Engineer: The target is a nuclear transport factor 2 family protein from an unclassified Actinomadura: MTSPVLTDQNRLLVLEAVSRFGASDIAGFTELLGEDFVSHNPRVAHDPATQSGRQAFADFLSGPGSAHLRDATVAAKHVLADDALVAVHTHVATPQGDLATVDLFRLDAGKIVEHWDVVQPVPEQVLHPHGMF

The starting binder is this nanobody: QVQLQESGGGLVQPGGSLRLSCIASGRSLSSLAFGWFRQVPGKERTFVSGILGRGGFTYYVNSVKGRFTISRDRAKNTVYLQMNSLKPEDTAVYYCAALDFRPYETYWGQGTQVTVSS

This is the structural model for those sequences.
């Protein structure tokens, strides 16, 4: 069942999460995740026997594997939502180069409970005037 | 509890401008995200723009990018929507919304009519 109110709430929740991430507010971002949150990002280490998925993701965001993202400028370009999923197309500008990302988030009961991402580098030369965003 | 009151709507010619205001009152206002939605009679309410996060991150649907600007005055507990280059398709009742993420609740204003017509 698709509800326009729920879809808009989910969109805003994910945009708030993106805003907290872009501000390097890891604790605030983590508050929006469910305890059993699961990320399918292959760089996020997680042993479910020893810690929650929420804590594993928070550790990743505070650790060396994500250091380049903490100085990034984050701009959401397109946001698509239904009553379960939100997809965010994002320009991530870092000192080491720009990324075009799509992050998918699954929402349940006002919490982000699952995450996938796709990441493409923005090349120095784009072969058309339209850009990547 | 949070209460929202919109103002600033009216009748304007195509290409004109209006500025909507949404005054918020209640408790814990600093932790809320705010957004503007609009509704055409007989259709569902749709998202227009949001102002989110501690850094004031903004988002706009494609149909209003470059024409509308959302902003927030935290001292006055007021959210604004500056609407420029208005088109007949922008005609709607505009609603201010505040979203609380803990608990997951949305508060709505009563709406303000914007009419873009020759």
């Amino acid at each position: 069942m698709t509800s326009p109110v729920l879809t808009d709430q989910n969109r805003l929740l994910v945009l708030e999460a993106v805003s907290r991430f872009g501000a390097s507010d890891i604790a605030g971002f983590t508050e929006l995740l469910g305890e059993d949150f699961v990320s399918h990002n292959p760089r996020v280490a997680h042993d479910p026997a020893t810690q929650s998925g929420r804590q594993a993701f928070a550790d990743f965001l505070s650790g060396p594997g994500s250091a380049h993202l903490r100085d990034a400028t984050v701009a959401a370009k397109h946001v698509l939502a239904d009553d379960a999923l939100v997809a965010v197309h994002t320009h991530v500008a870092t000192p080491q180069g720009d990324l075009a990302t799509v992050d998918l988030f699954r929402l349940d009961a006002g919490k982000i409970v699952e995450h996938w991402d796709v990441v493409q580098p923005v090349p120095e030369q784009v072969l058309h005037p339209h850009g990547m965003f | 509890q949070v209460q929202l009151q919109e103002s600033g709507g009216g009748l304007v010619q195509p290409g004109g401008s209006l500025r909507l205001s949404c005054i918020a009152s209640g408790r814990s206002l600093s932790s809320l995200a705010f957004g503007w939605f609009r509704q055409v009679p007989g259709k569902e309410r749709t998202f227009v723009s949001g102002i989110l996060g501690r850094g004031g991150f903004t988002y706009y649907v494609n149909s209003v990018k470059g024409r509308f600007t959302i902003s927030r005055d935290r001292a006055k507990n007021t959210v604004y929507l500056q609407m420029n280059s208005l088109k007949p398709e922008d005609t709607a009742v505009y609603y201010c919304a505040a979203l609380d993420f803990r608990p997951y609740e949305t508060y709505w204003g009563q709406g303000t009519q914007v009419t873009v017509s020759s």

Analyst: None of these binders has been made or assayed, so structures and binding effects alike are predictions.

Engineer: Numbering each chain sequentially, what does p.Phe101Asp in the binder's CDR3 do?

Analyst: It scores below the starting design, which remains the template. Phe101 rests against target Leu12, Leu13, Glu16 and Leu32, whereas the aspartate design has no reliable placement. A negative charge probably suits neither the leucines nor the acidic glutamate.

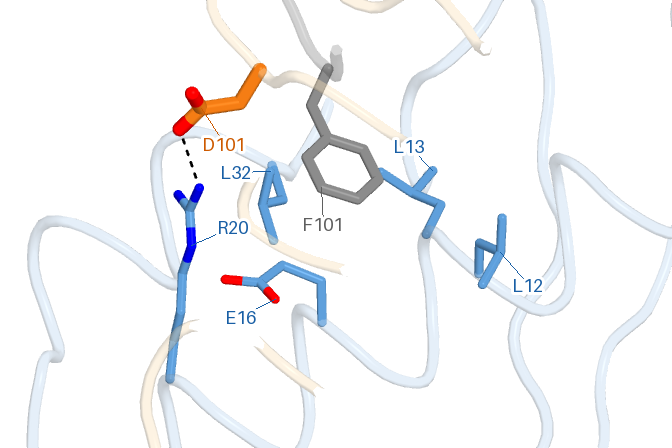
The p.Phe101Asp site, with the old side chain gray, the new one orange, and target Leu12, Leu13, Glu16 and Leu32 blue. These views use one predicted model apiece and draw its polar contacts as dashes; some don't hold up in repeat predictions, and the text doesn't count them.

Engineer: What about p.Phe57Thr in CDR2?

Analyst: The predicted effect is negative. Phe57 covers target Leu15, Ser19 and Ala76, and with threonine the binding mode becomes uncertain. The shorter, more polar side chain may leave that patch uncovered.

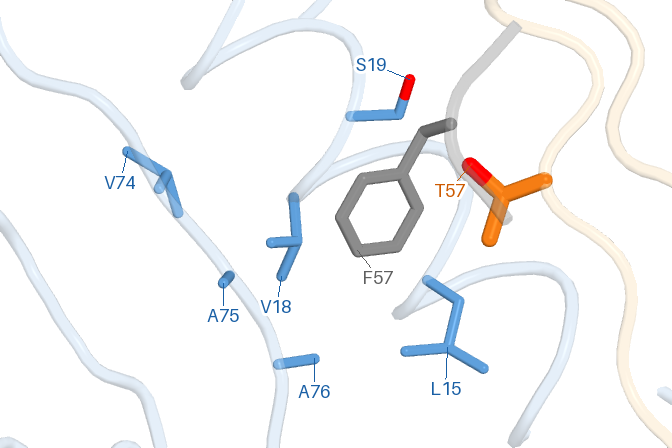
The p.Phe57Thr substitution beside target Leu15, Ser19 and Ala76.

Engineer: How does p.Phe101Tyr fare?

Analyst: It is expected to reduce affinity. Tyrosine retains the ring that meets target Leu12, Leu13, Glu16 and Leu32, yet no dependable complex emerges. Its hydroxyl may be hard to accommodate on this largely nonpolar surface.

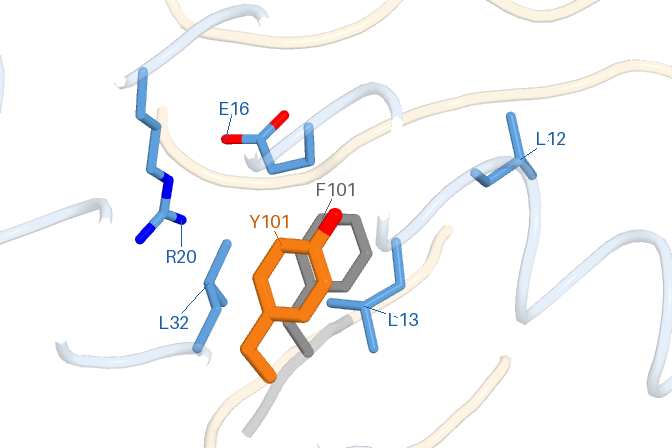
The p.Phe101Tyr substitution with target Leu12, Leu13, Glu16 and Leu32.

Engineer: And p.Pro103Ser, also in CDR3?

Analyst: This design scores above the template and replaces it. Neither proline nor serine consistently touches the target. Elsewhere, binder Arg54 gains a salt bridge to target Glu31, and the backbone of binder Tyr104 hydrogen-bonds to target Gln9. Binder Arg102 is no longer near the like-charged target Lys111, although Phe101 loses target Leu32. Removing proline's backbone constraint may let the loop settle differently.

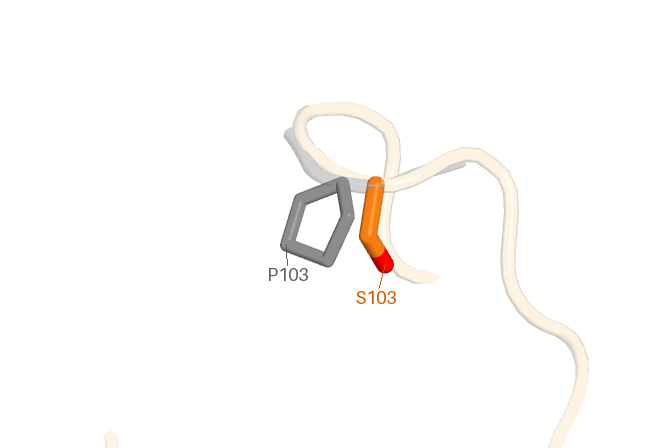
The p.Pro103Ser site, with no target residue near enough to draw.

Engineer: What happens with p.Leu52Lys/p.Glu105Gln, spanning CDR2 and CDR3?

Analyst: The pair scores far below the Ser103 template. Leu52 sits against target Leu15 and Glu16, while Glu105 only grazes target Gln9. After the change, the binder cannot be placed with confidence. Putting a charge in place of a hydrophobic contact is a plausible cause, but the substitutions are not separated.

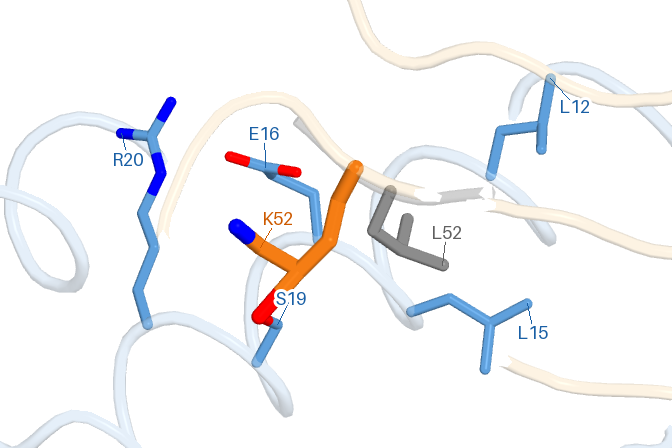
The p.Leu52Lys substitution near target Leu12, Leu15, Glu16 and Ser19.

Engineer: How about p.Tyr59Met/p.Tyr104Arg, in the same loops?

Analyst: The predicted effect is strongly negative. Tyr59 lies against target Arg11, Leu15 and Val79. Tyr104 contacts target Gln9, Leu13 and Gly110 and hydrogen-bonds with Gln9 and Asn10. With both rings replaced, no convincing bound arrangement remains, and this design alone cannot show which loss matters more.

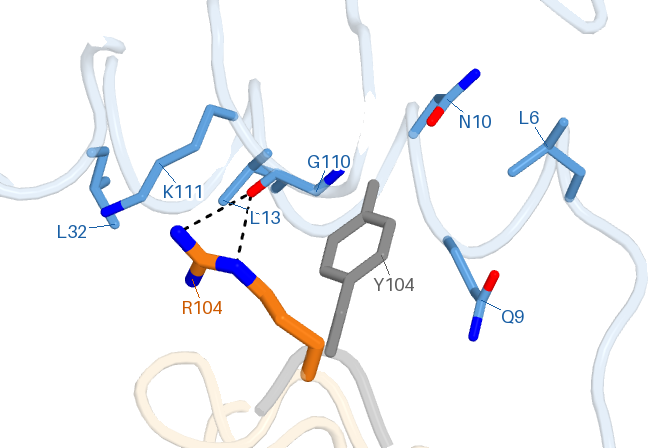
The p.Tyr104Arg substitution among target Gln9, Asn10, Leu13 and Gly110.

Engineer: What does p.Phe101Tyr do with Ser103 present?

Analyst: Here it is expected to reduce affinity sharply. In this template Phe101 touches target Leu12, Leu13 and Glu16, and tyrosine again leaves the complex unresolved. The hydroxyl appears unwelcome with either version of the loop.

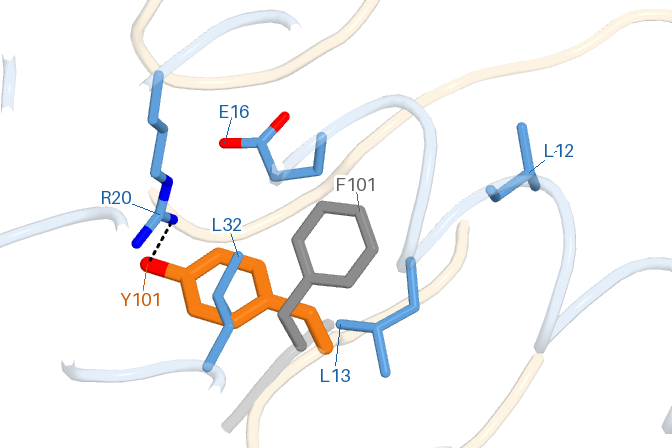
The p.Phe101Tyr site beside target Leu12, Leu13 and Glu16.

Engineer: What is the result of p.Leu52Phe?

Analyst: It scores far above the template, so Phe52 is carried forward with Ser103. Phenylalanine keeps leucine's contacts with target Leu15 and Glu16, reaches Leu12, and hydrogen-bonds through its backbone to Ser19. Binder Phe47 also gains target Leu15, and binder Tyr59 gains target Ala76 and His78. Binder Arg54 loses its backbone bond to target Glu16 and parts from the like-charged target Arg20. The larger ring probably fills the space over this helix more completely.

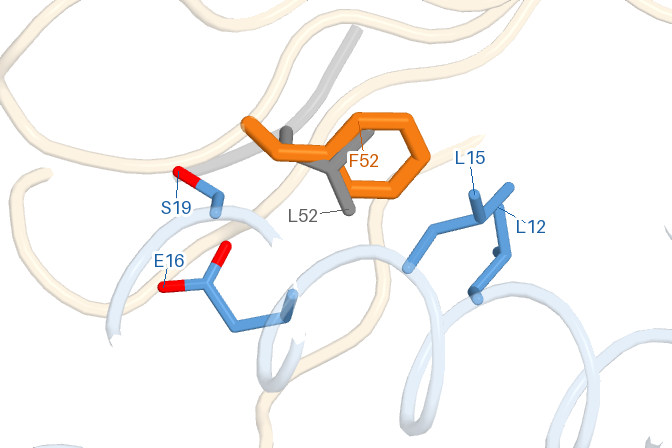
The p.Leu52Phe substitution against target Leu12, Leu15, Glu16 and Ser19.

Engineer: And p.Gly53Pro/p.Tyr104Arg, in CDR2 and CDR3?

Analyst: It scores level with the template, which stays. Proline lacks an amide hydrogen and loses glycine's backbone bond to target Glu16. Arg104 gives up tyrosine's contacts with target Gln9, Asn10 and Leu13, but keeps Gly110 and bonds to the Ala109 backbone. New framework contacts with target Pro4, Val5 and Asp8 may compensate. Tolerance of arginine here casts suspicion on Met59 in the earlier pair, though the templates differ.

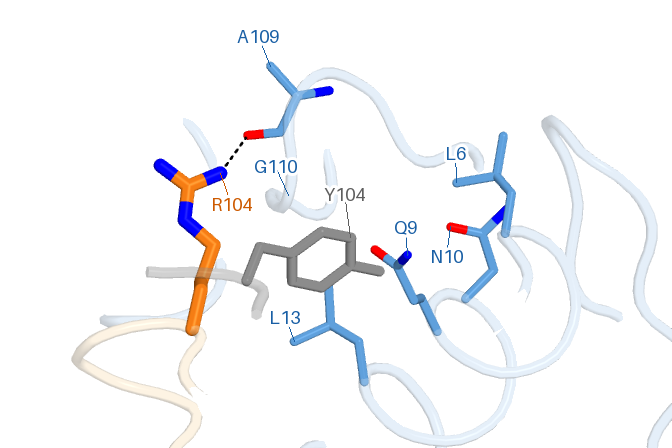
The p.Tyr104Arg substitution with target Gln9, Asn10, Ala109 and Gly110.

Engineer: What does p.Phe52Thr do?

Analyst: Its predicted effect is large and negative. Threonine still touches target Leu15 and Glu16 and hydrogen-bonds to Ser19, but no longer reaches Leu12. Binder Phe47 and Tyr59 also lose target Leu15 and Ala76, respectively. Polar bonding seems a poor exchange for hydrophobic bulk here.

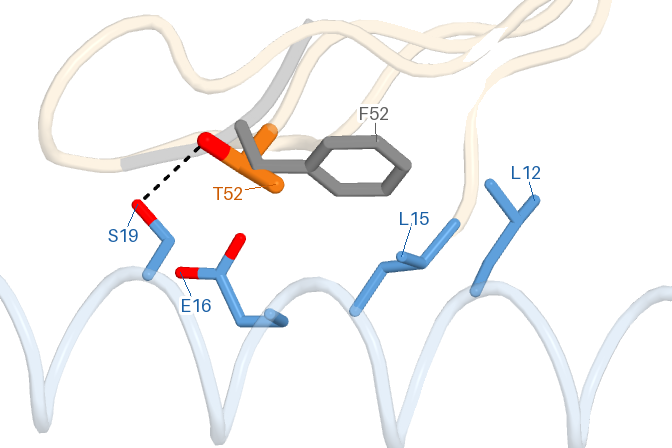
The p.Phe52Thr substitution facing target Leu12, Leu15, Glu16 and Ser19.

Engineer: How does p.Tyr104Phe compare?

Analyst: Predicted affinity is essentially unchanged, and Tyr104 stays. The side-chain hydrogen bonds to target Gln9 and Asn10 disappear, while the ring remains against Gln9, Leu13 and Gly110 and adds Leu6. The hydroxyl may bring little net benefit, since its bonds compete with water.

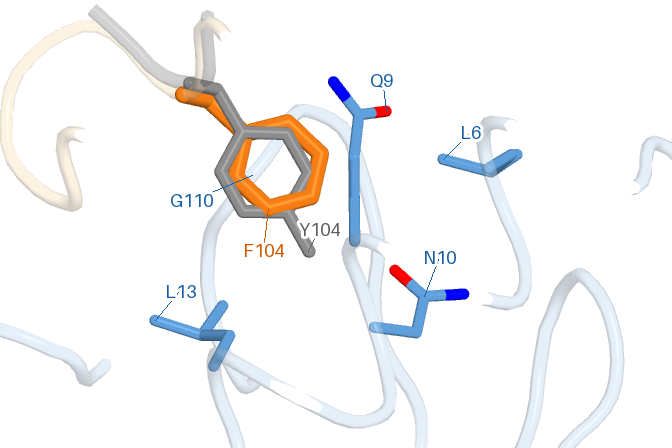
The p.Tyr104Phe substitution among target Leu6, Gln9, Asn10, Leu13 and Gly110.

Engineer: What about p.Tyr104Phe/p.Thr106Trp, both in CDR3?

Analyst: The predicted effect is neutral, so neither is kept. Phe104 holds tyrosine's packing without its hydrogen bonds. Trp106 trades threonine's bond to target Gln9 for contact with Asp8, Gln9 and Leu12. Losses elsewhere, including binder Asn62's bond to target His78, may offset the added surface.

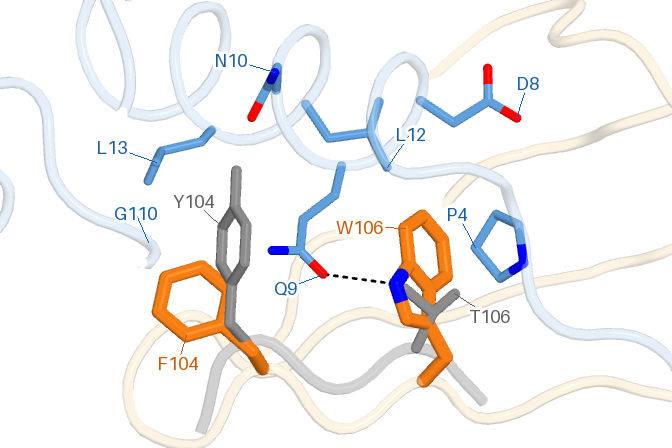
The p.Tyr104Phe/p.Thr106Trp pair with target Asp8, Gln9, Leu12, Leu13 and Gly110.

Engineer: And p.Phe101Leu?

Analyst: It scores about the same, leaving the template as it is. Phe101 now contacts target Leu13, Glu16 and Leu32, and leucine retains only Glu16. Taken with aspartate and tyrosine, this suggests that being nonpolar matters more here than being aromatic.

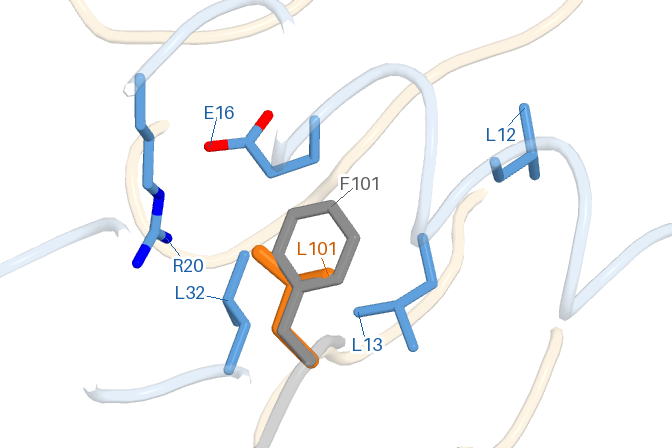
The p.Phe101Leu substitution near target Leu13, Glu16 and Leu32.

Engineer: What comes of p.Gly56Ser/p.Thr106Leu, in CDR2 and CDR3?

Analyst: The pair is expected to enhance affinity and joins the template. Position 56 makes no lasting target contact before or after. Leu106 leans on target Gln9, where threonine made a hydrogen bond. The backbone of binder Gly53 gains a bond to target Ser19, while Phe101 loses target Leu32. A steadier CDR2 or the new packing could be responsible, and neither substitution can be credited alone.

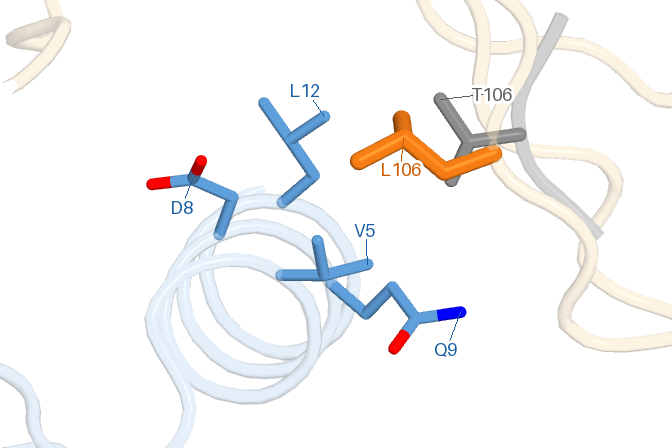
The p.Thr106Leu substitution beside target Val5, Asp8, Gln9 and Leu12.

Engineer: How does p.Ala33His/p.Phe57Tyr, in CDR1 and CDR2, fare?

Analyst: It scores below the template. His33 presses on target Glu16, which alanine only brushes. Tyr57 keeps target Ser19 and bonds to the Ala76 backbone, but loses phenylalanine's packing with Val18 and Ala76. Binder Tyr59 also loses target His78, and binder Lys65 its bond to the target Lys77 backbone. The fit along that strand may loosen, though either substitution could be the cause.

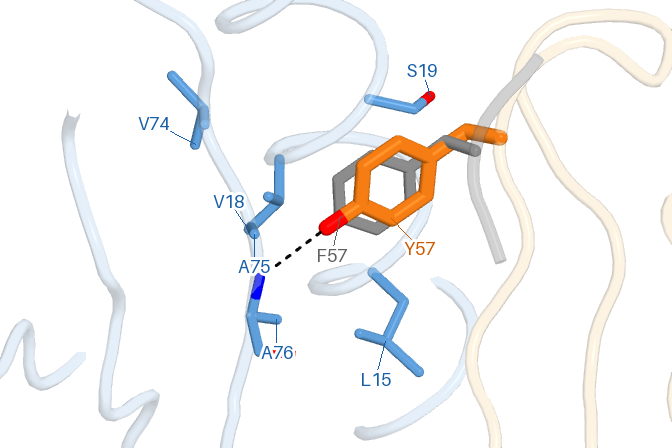
The p.Phe57Tyr substitution with target Val18, Ser19 and Ala76.

Engineer: Which design is best overall?

Analyst: The one carrying p.Leu52Phe/p.Gly56Ser/p.Pro103Ser/p.Thr106Leu scores far above the start and has a confidently predicted interface: QVQLQESGGGLVQPGGSLRLSCIASGRSLSSLAFGWFRQVPGKERTFVSGIFGRGSFTYYVNSVKGRFTISRDRAKNTVYLQMNSLKPEDTAVYYCAALDFRSYELYWGQGTQVTVSS

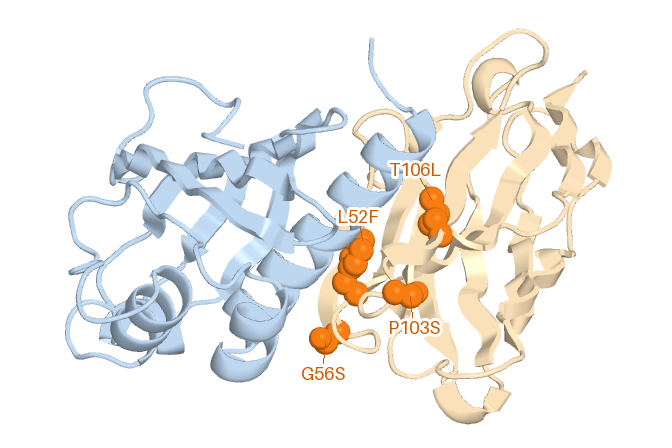
The final complex, with the target pale blue, the binder pale orange and side chains that differ from the start as orange spheres.

Engineer: What does this target want from a binder?

Analyst: The predictions favor hydrophobic cover over the target helix bearing Leu12, Leu13 and Leu15, supplied by binder Phe47, Phe52, Leu99 and Phe101. The clearest preference is at binder position 52, for phenylalanine over leucine or threonine, while 101 accepts phenylalanine or leucine. Binder Phe57 and Tyr59 extend the interface onto the target strand from Ala76 to Val79, supported by hydrogen bonds from framework Asn62 and Lys65. Both rings look worth keeping, though the evidence for Tyr59 is indirect.

Binder position 104 is more permissive than its hydrogen bonds suggest. Serine is favored over proline at 103, and Ser56 with Leu106 is favored as a pair. The predictions argue against aspartate or tyrosine at 101 and threonine at 52 or 57. Lys52, Met59 and Tyr57 also merit caution, although each appears only alongside another substitution.